Q: The target is limonene-1,2-epoxide hydrolase, with this sequence: MNSPANGTKATVERYLRAIADRDAPTVLELLADDVEFRIAGDHPVSGTWKGRDAVVGGFLLPLGELFDPDAGYTIEVRSMIADGEQVAVECLSRSVTKDKVPYENAIVSVYTVADGRITRMHEYFDTAYFTKTLAAR

The starting design is an 83-residue minibinder: MFGLFFDLSFDEIIRYLMNVQNERHFEFRARVYIRRLNDDEIKEIIEELASKGMFTQLELFLKILDDDDDYKEVLEEYYRRKR

Co-folded model of the target and the binder:
């Protein structure tokens, strides 16, 4: 019998795969209507994005416009630590900017999952690197 | 952090722009999305912001357009009509 932590990990793994595979329908399916996405720091995208439309149309899609679609994303999961309905994911995100600059950022994200959907994502990354690479534009 | 690659319609873009939760986030997505829009679509966004009374966002949007010479003609037409 699978534990709740195994189902929580599977949901987050499916979400990350959908991002890397450009599977927008699956990304939309896996986000709760009232999802909350929080980005730590003090930079143009820090703070809280509330609701699926804000997360997808306000953040995920505009961020994707900063990168070369031919390069796509490589998401290297280094570890996943699950406890109950939460999963902490350590990963490395790689792509290429539209100006053809290699981009690589280390990320820790804490996901909360309920009923097979992500209800909360709290994200931490190298904000100095982000600011120099993407936000300074 | 990772984005999502997706082909958006203008109706989807305007809906996403109008879902405003703070000025920084509006500015971020406006600067990105205008690159996909023609002059008529940009004019429609200006009209929608004004009609909805979103004047803080309208002021930010106009400033974003003013930062880039590609949108000079749209701005000149807007200010000509506004006298």
């Amino acid at each position: 019998m699978n534990s709740p932590a195994n189902g929580t990990k599977a949901t987050v793994e499916r979400y990350l795969r959908a991002i890397a595979d450009r599977d927008a329908p699956t990304v939309l399916e896996l986000l709760a209507d009232d999802v909350e996405f929080r980005i730590a720091g003090d930079h143009p995208v820090s703070g809280t994005w509330k609701g699926r439309d804000a997360v997808v149309g306000g953040f995920l899609l505009p961020l994707g416009e900063l990168f070369d679609p031919d390069a796509g994303y490589t998401i290297e999961v280094r570890s996943m630590i699950a406890d109950g309905e939460q999963v902490a994911v350590e990963c490395l995100s790689r792509s290429v900017t539209k100006d053809k600059v290699p981009y690589e950022n280390a990320i820790v994200s804490v996901y909360t999952v309920a009923d097979g959907r992500i209800t909360r994502m709290h994200e931490y990354f190298d904000t100095a690197y982000f600011t120099k690479t993407l936000a300074a534009r | 952090m990772f984005g999502l690659f997706f082909d958006l319609s203008f109706d989807e873009i305007i809906r996403y722009l109008m879902n405003v939760q703070n000025e920084r986030h509006f500015e971020f997505r406006a600067r990105v999305y205008i690159r996909r829009l023609n002059d008529d679509e940009i004019k429609e966004i200006i009209e929608e912001l004004a009609s909805k009374g979103m004047f803080t966002q309208l002021e930010l949007f106009l400033k974003i357009l003013d930062d880039d010479d590609d949108y000079k003609e749209v701005l000149e037409e807007y200010y000509r009509r506004k006298r």

How does it sit on the target?

A: The structures and outcomes that follow are all computed, and none is a measurement. The binder's N-terminal loop reaches into a largely hydrophobic pocket, with Met1 by the target's Phe59 and Phe125, Phe2 by its Leu16 and Ile75, and Leu4 by its Leu60. The binder's first helix meets the target's Asp53 and Gly57. Its second helix runs from the target's loop around Ser46 to the helical stretch holding Pro62 and Glu65. This design is the initial baseline, which is replaced whenever a variant outranks it.

Q: What does Phe28Tyr, in the binder's second helix, do?

A: Predicted binding is essentially unchanged. Both rings rest on the target's Val45 and Pro62. Tyrosine adds contact with Trp49 and hydrogen-bonds to the backbone of Leu63 instead of packing against it, while the binder's Arg24 loses its salt bridge to the target's Asp42. Gains and losses may cancel, and Phe28 stays.

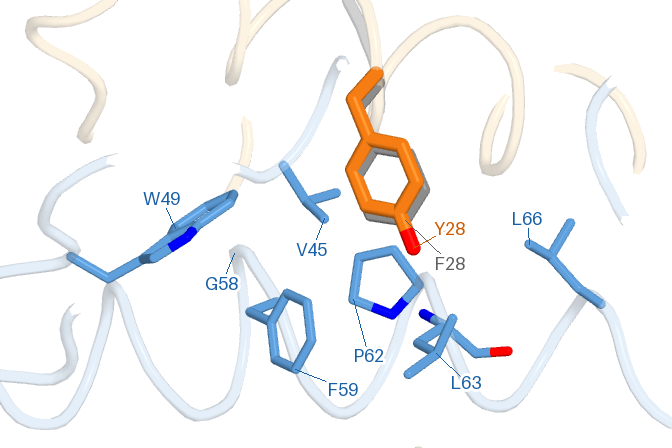
Phe28Tyr, with the old side chain in gray, the new one in orange, and target residues including Val45, Trp49, Pro62 and Leu63 in blue. The close-ups each come from a single predicted structure, whose polar contacts are dashed; only those that persist from model to model count as bonds in the text.

Q: And Phe5Arg, in the N-terminal loop?

A: The variant ranks about level with the baseline. Phenylalanine spreads over the target's Arg22, Gly64, Phe67, Pro69, Gly72 and Tyr73, whereas arginine touches only Pro69. That broad contact apparently contributes less than its extent suggests. The swap is not kept.

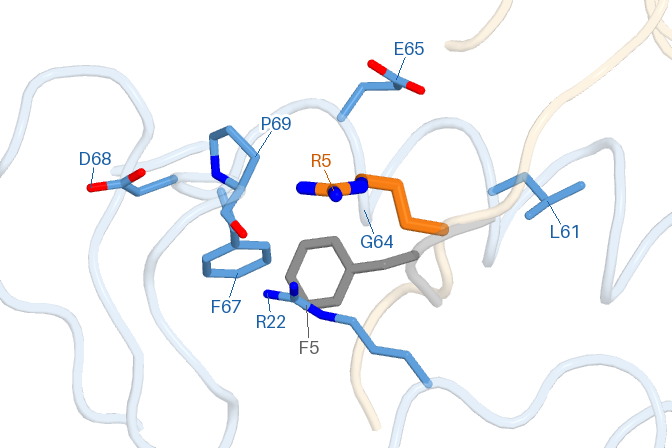
Phe5Arg near the target's Arg22, Phe67 and Pro69.

Q: How does Leu4Ile fare in the same loop?

A: It makes no real difference to the ranking. Isoleucine loses the target's Ala24 and Val27 but retains Leu60 and Leu61, along with the backbone-to-backbone hydrogen bond to Leu60. The shared contacts may be the ones that matter. Leu4 remains.

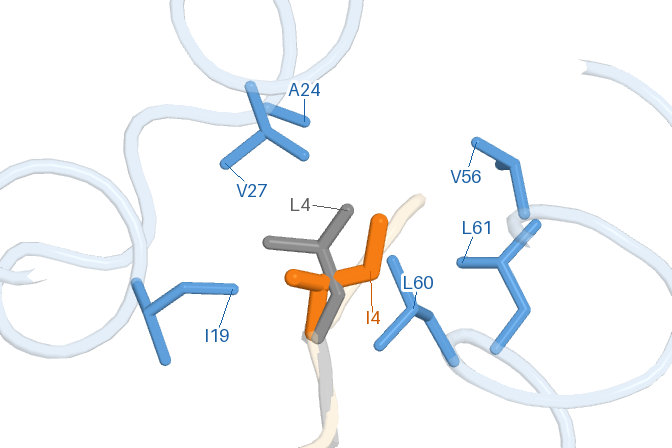
Leu4Ile beside the target's Ala24, Val27, Leu60 and Leu61.

Q: What about Tyr16Arg, in the first helix?

A: This variant is predicted to bind more weakly and is dropped. Tyrosine lies against the target's Asp53, Gly57 and Leu61. The arginine variant has no reliable modelled placement, so its contacts are unknown. A long, charged side chain may suit the glycine and leucine surface poorly, even with an aspartate nearby.

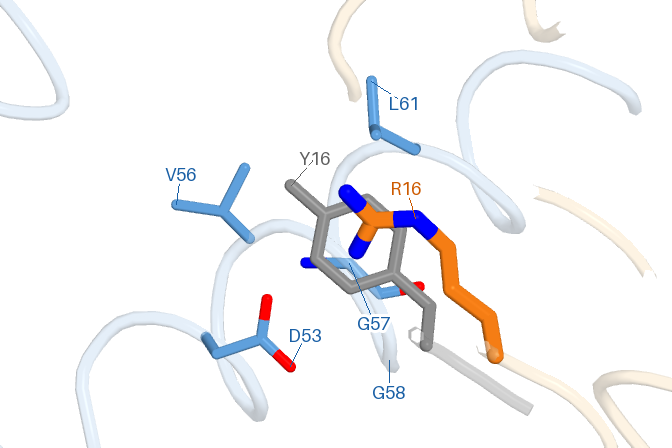
Tyr16Arg with the target's Asp53, Gly57 and Leu61.

Q: Back in the loop, what comes of Phe2Met?

A: The ranking holds steady. Methionine still reaches the target's Leu16 and Ile75, though it gives up Ile19, Ser93 and Ile107. A flexible hydrophobic side chain seems an adequate substitute for the ring, but the baseline keeps Phe2.

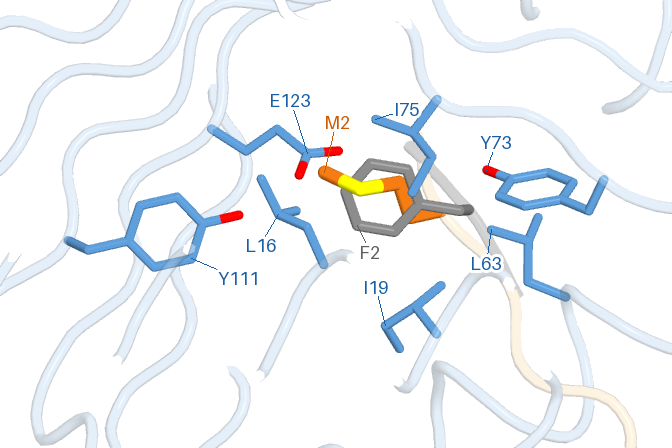
Phe2Met among the target's Leu16, Ile19 and Ile75.

Q: And Tyr33Arg, in the second helix?

A: It ranks far worse, so Tyr33 stays. The tyrosine packs against the target's Pro62 and hydrogen-bonds to the backbone of Gly57, while the arginine variant cannot be placed with confidence. Aromatic rings stack well on proline, and arginine probably cannot supply that fit and the hydrogen bond together.

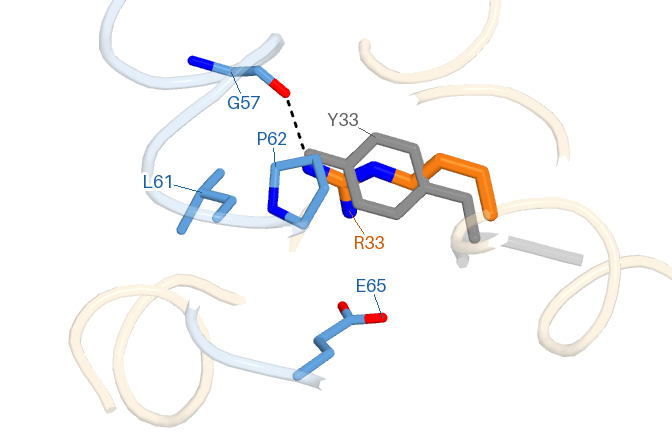
Tyr33Arg next to the target's Gly57 and Pro62.

Q: What does Phe5Leu do?

A: Predicted binding is again about the same, and the baseline stands. Leucine keeps only the target's Arg22 and Gly64 from the patch that phenylalanine covers. Taken with the arginine variant, this suggests that position 5 needs neither a ring nor a hydrophobic side chain.

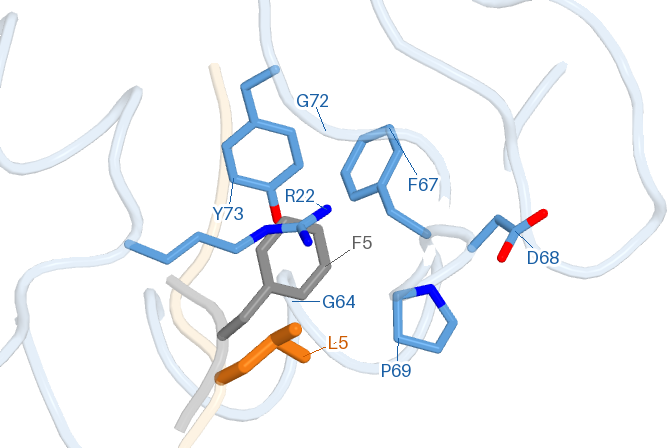
Phe5Leu by the target's Arg22, Gly64, Phe67 and Tyr73.

Q: How about Arg24Met, in the second helix?

A: The variant ranks alongside the baseline without replacing it. Arginine forms a salt bridge with the target's Asp42 and hydrogen bonds with His43 and Ser46, whereas methionine merely leans on Pro44. Polar contacts must compete with water, which may be why losing these costs so little.

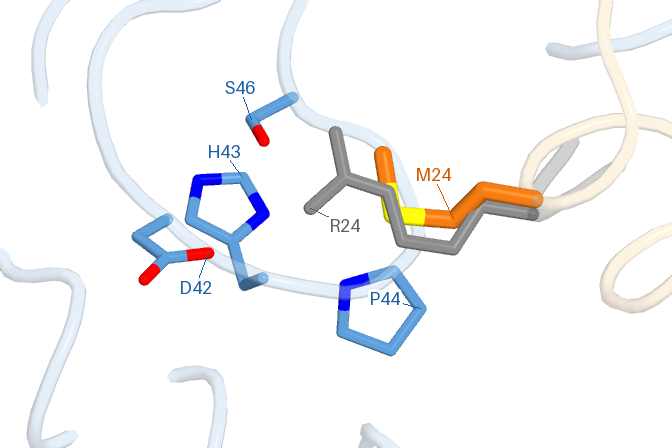
Arg24Met at the target's Asp42, His43, Pro44 and Ser46.

Q: And its neighbor, with His25Val?

A: Predicted binding is sharply reduced, and the swap is discarded. Histidine sits against the target's Val45 and Trp49 and hydrogen-bonds to the backbone of Ser46. No dependable arrangement emerges for the variant. Valine is shorter, has no side-chain hydrogen bonding and is less suited to helices, any of which could contribute.

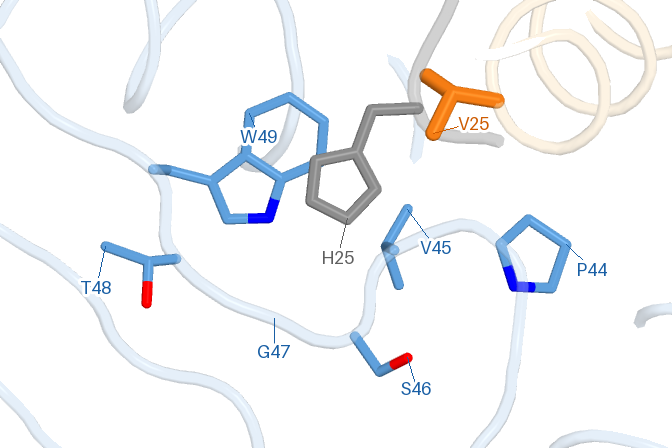
His25Val facing the target's Val45, Ser46 and Trp49.

Q: What happens with Phe28Ser?

A: It ranks worse, leaving Phe28 in place. The ring fills the space by the target's Val45, Pro62 and Leu63, and with serine the binder's position becomes uncertain. Since tyrosine is tolerated, the likely problem is the loss of a large packing surface rather than the arrival of a hydroxyl.

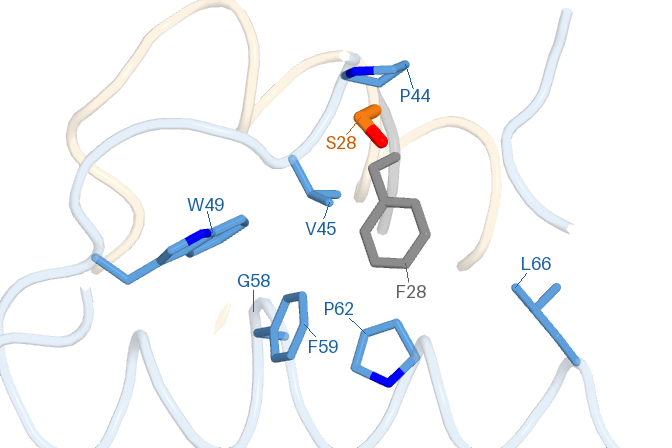
Phe28Ser near the target's Val45, Phe59 and Pro62.

Q: Further along that helix, what does Arg36Lys do?

A: The variant is predicted to bind more tightly and becomes the baseline. Lysine, like arginine, packs against the target's Glu65 and forms a salt bridge with it. Elsewhere, the binder's Phe28 gains contact with the target's Phe59. The helix may settle a little differently, but the contacts at position 36 do not explain the gain.

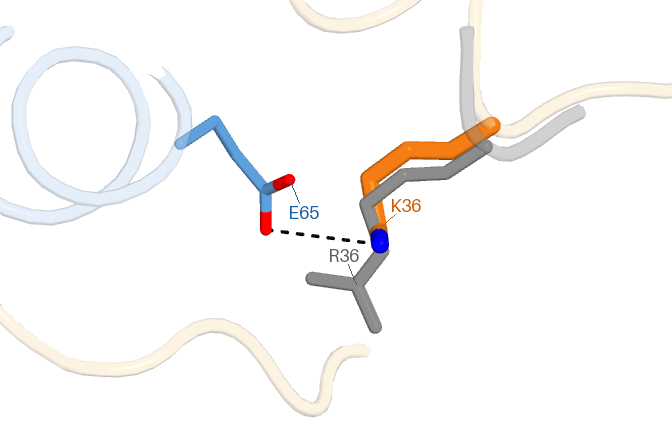
Arg36Lys opposite the target's Glu65.

Q: And Val32Ile, one helical turn earlier?

A: Predicted binding is improved, so Ile32 joins Lys36 in the baseline. Valine touches the target's Pro62 and Glu65, and isoleucine keeps both while reaching Leu66. Its extra carbon plausibly covers hydrophobic surface that valine leaves open.

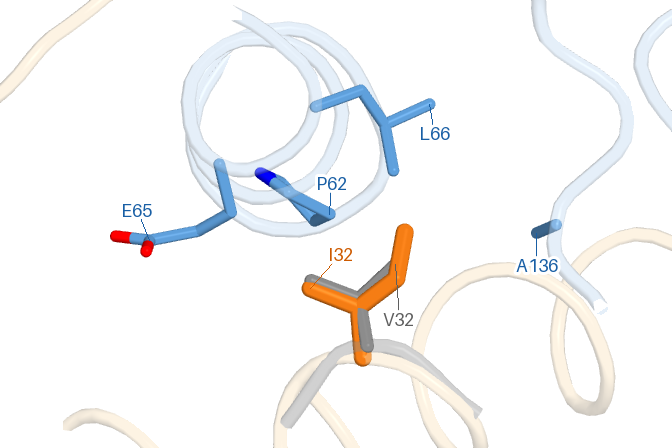
Val32Ile against the target's Pro62, Glu65 and Leu66.

Q: How do Gly3Pro and Phe6Met in the loop fare together with Arg29Ser in the second helix?

A: The combination ranks better, and all three swaps are carried forward. Gly3 only grazes the target, whereas proline packs against its Leu63, Phe67 and Tyr73 and may also stiffen the binder's loop. Met6 settles on the target's Leu61, which Phe6 only brushes in the outgoing baseline. Ser29 gives up arginine's contact with the target's Pro62 but hydrogen-bonds to the backbone of Gly58. Meanwhile the binder's Asn19 meets the target's Asp53, and its Gln21 leaves the target's Lys50. No single swap can be given the credit.

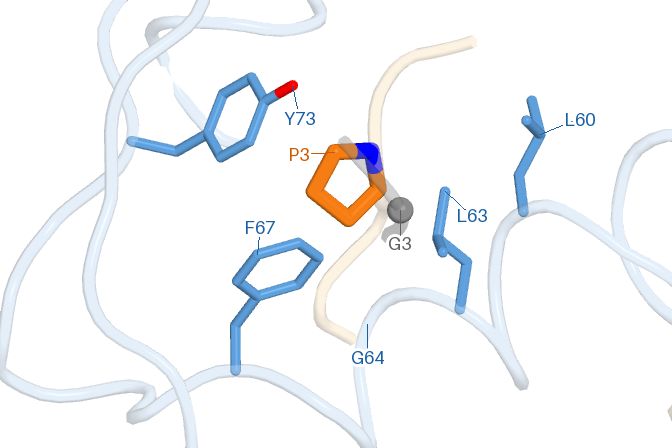
Gly3Pro beside the target's Leu63, Phe67 and Tyr73.

Q: What about Met1Gly, at the tip of the loop?

A: Tighter binding is predicted, making this the new baseline. Methionine packs among the target's Phe37, Phe59, Leu63, Glu123, Phe125 and Phe130. Glycine retains only the backbone hydrogen bond to Glu123, while the binder's Phe5 gains contact with the target's Tyr73. The lost packing does not explain a gain, though methionine may crowd the pocket and glycine may let the loop seat more easily.

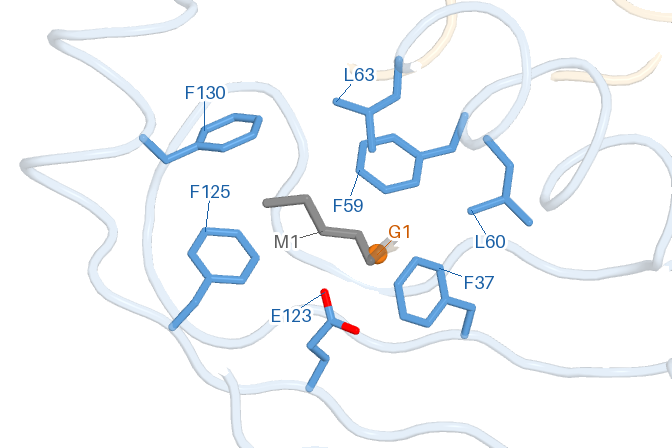
Met1Gly among the target's Phe37, Phe59, Glu123 and Phe125.

Q: What does Tyr16Val do on that baseline?

A: Predicted binding is about unchanged, and Tyr16 stays. Valine touches only the target's Gly57, losing Asp53 and Leu61, while the binder's Arg24 regains its salt bridge to the target's Asp42. The ring thus seems dispensable here. Arginine's poorer showing may reflect its charge or length, although that comparison involves an earlier baseline.

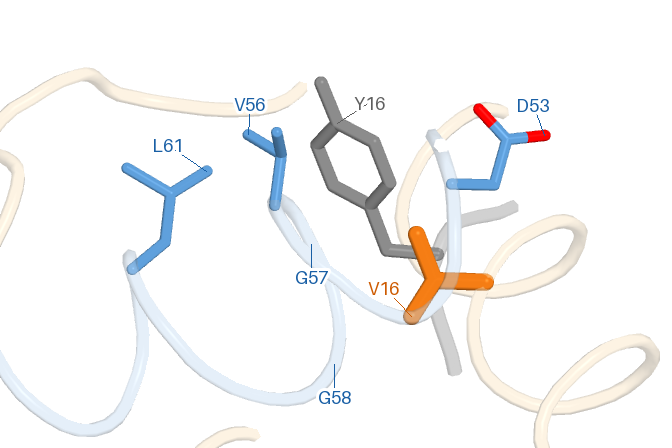
Tyr16Val with the target's Asp53, Gly57 and Leu61.

Q: And Phe61Tyr, in the binder's fourth helix?

A: It ranks much the same and is not adopted. Neither ring makes lasting contact with the target, so the added hydroxyl has no evident partner there. The binder's Arg24 loses a hydrogen bond to the target's Ser46, with no apparent cost.

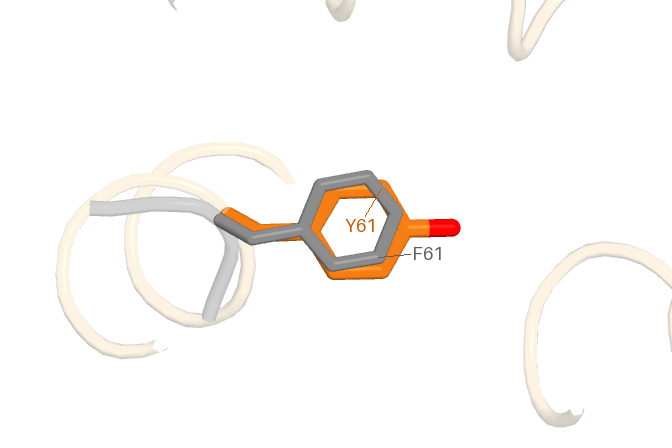
Phe61Tyr, with no target residue close enough to be drawn.

Q: What comes of combining Phe2Tyr, Leu8Phe and Lys36Arg?

A: The variant ranks on a par with the baseline, which is retained. Tyr2 touches the same target residues as phenylalanine, including Leu16, Ile75 and Cys91, and Phe8 rests on the target's Leu61 just as leucine does. Arg36 keeps the salt bridge to the target's Glu65 but not the packing. Reversing the earlier lysine swap brings no net loss here, so either its benefit depends on context or the other swaps compensate.

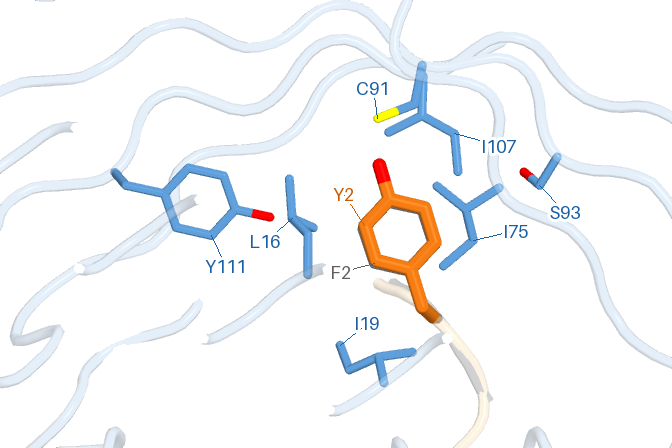
Phe2Tyr among the target's Leu16, Ile19, Ile75, Cys91 and Ile107.

Q: And Gly1Ala together with Arg15Gln and Gln21Leu?

A: Predicted binding is greatly reduced, and none of these swaps is kept. Ala1 retains the backbone hydrogen bond to the target's Glu123 and adds packing against Phe37 and Phe59. Gln15 loses arginine's salt bridge to the target's Asp53, and the binder's Tyr16 and Asn19 lose touch with that aspartate too. Neither glutamine nor leucine at position 21 holds a steady contact. The first helix letting go of Asp53 is a plausible cause, as is renewed crowding at the tip, but this variant cannot separate them.

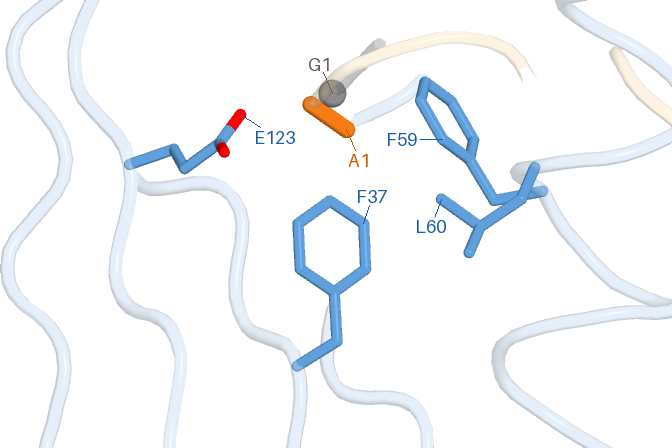
Gly1Ala near the target's Phe37, Phe59 and Glu123.

Q: Which design is best overall?

A: It is the one carrying Met1Gly, Gly3Pro, Phe6Met, Arg29Ser, Val32Ile and Arg36Lys. It ranks far better than the starting design, and its interface is predicted with confidence.

Its sequence is: GFPLFMDLSFDEIIRYLMNVQNERHFEFSARIYIRKLNDDEIKEIIEELASKGMFTQLELFLKILDDDDDYKEVLEEYYRRKR

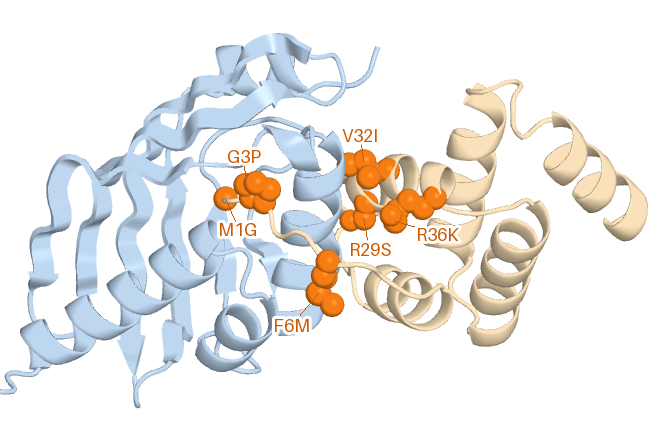
The whole final complex, with the target in pale blue, the binder in pale orange and the side chains that differ from the start as orange spheres.

Q: What does this target want from a binder?

A: The predictions favor a second helix with histidine at 25 against the target's Val45, Ser46 and Trp49, an aromatic ring at 28 near Val45, and tyrosine at 33 over Gly57 and Pro62. Isoleucine at 32 extends the packing to the target's Leu66, and a positive side chain at 36 pairs with Glu65, with lysine preferred when swapped alone.

In the binder's loop, they favor glycine at 1, with its backbone bonded to the target's Glu123, and accommodate an aromatic residue or methionine at 2 and leucine or isoleucine at 4. Pro3, Met6 and Ser29 are supported only as a group. Binder positions 5 and 24 tolerate change despite their extensive contacts, so a well-connected residue is not necessarily an essential one.

The predictions argue against arginine at 16 or 33, valine at 25 and serine at 28. They also suggest, less firmly, keeping position 1 free of a side chain and preserving the salt bridge from the binder's Arg15 to the target's Asp53.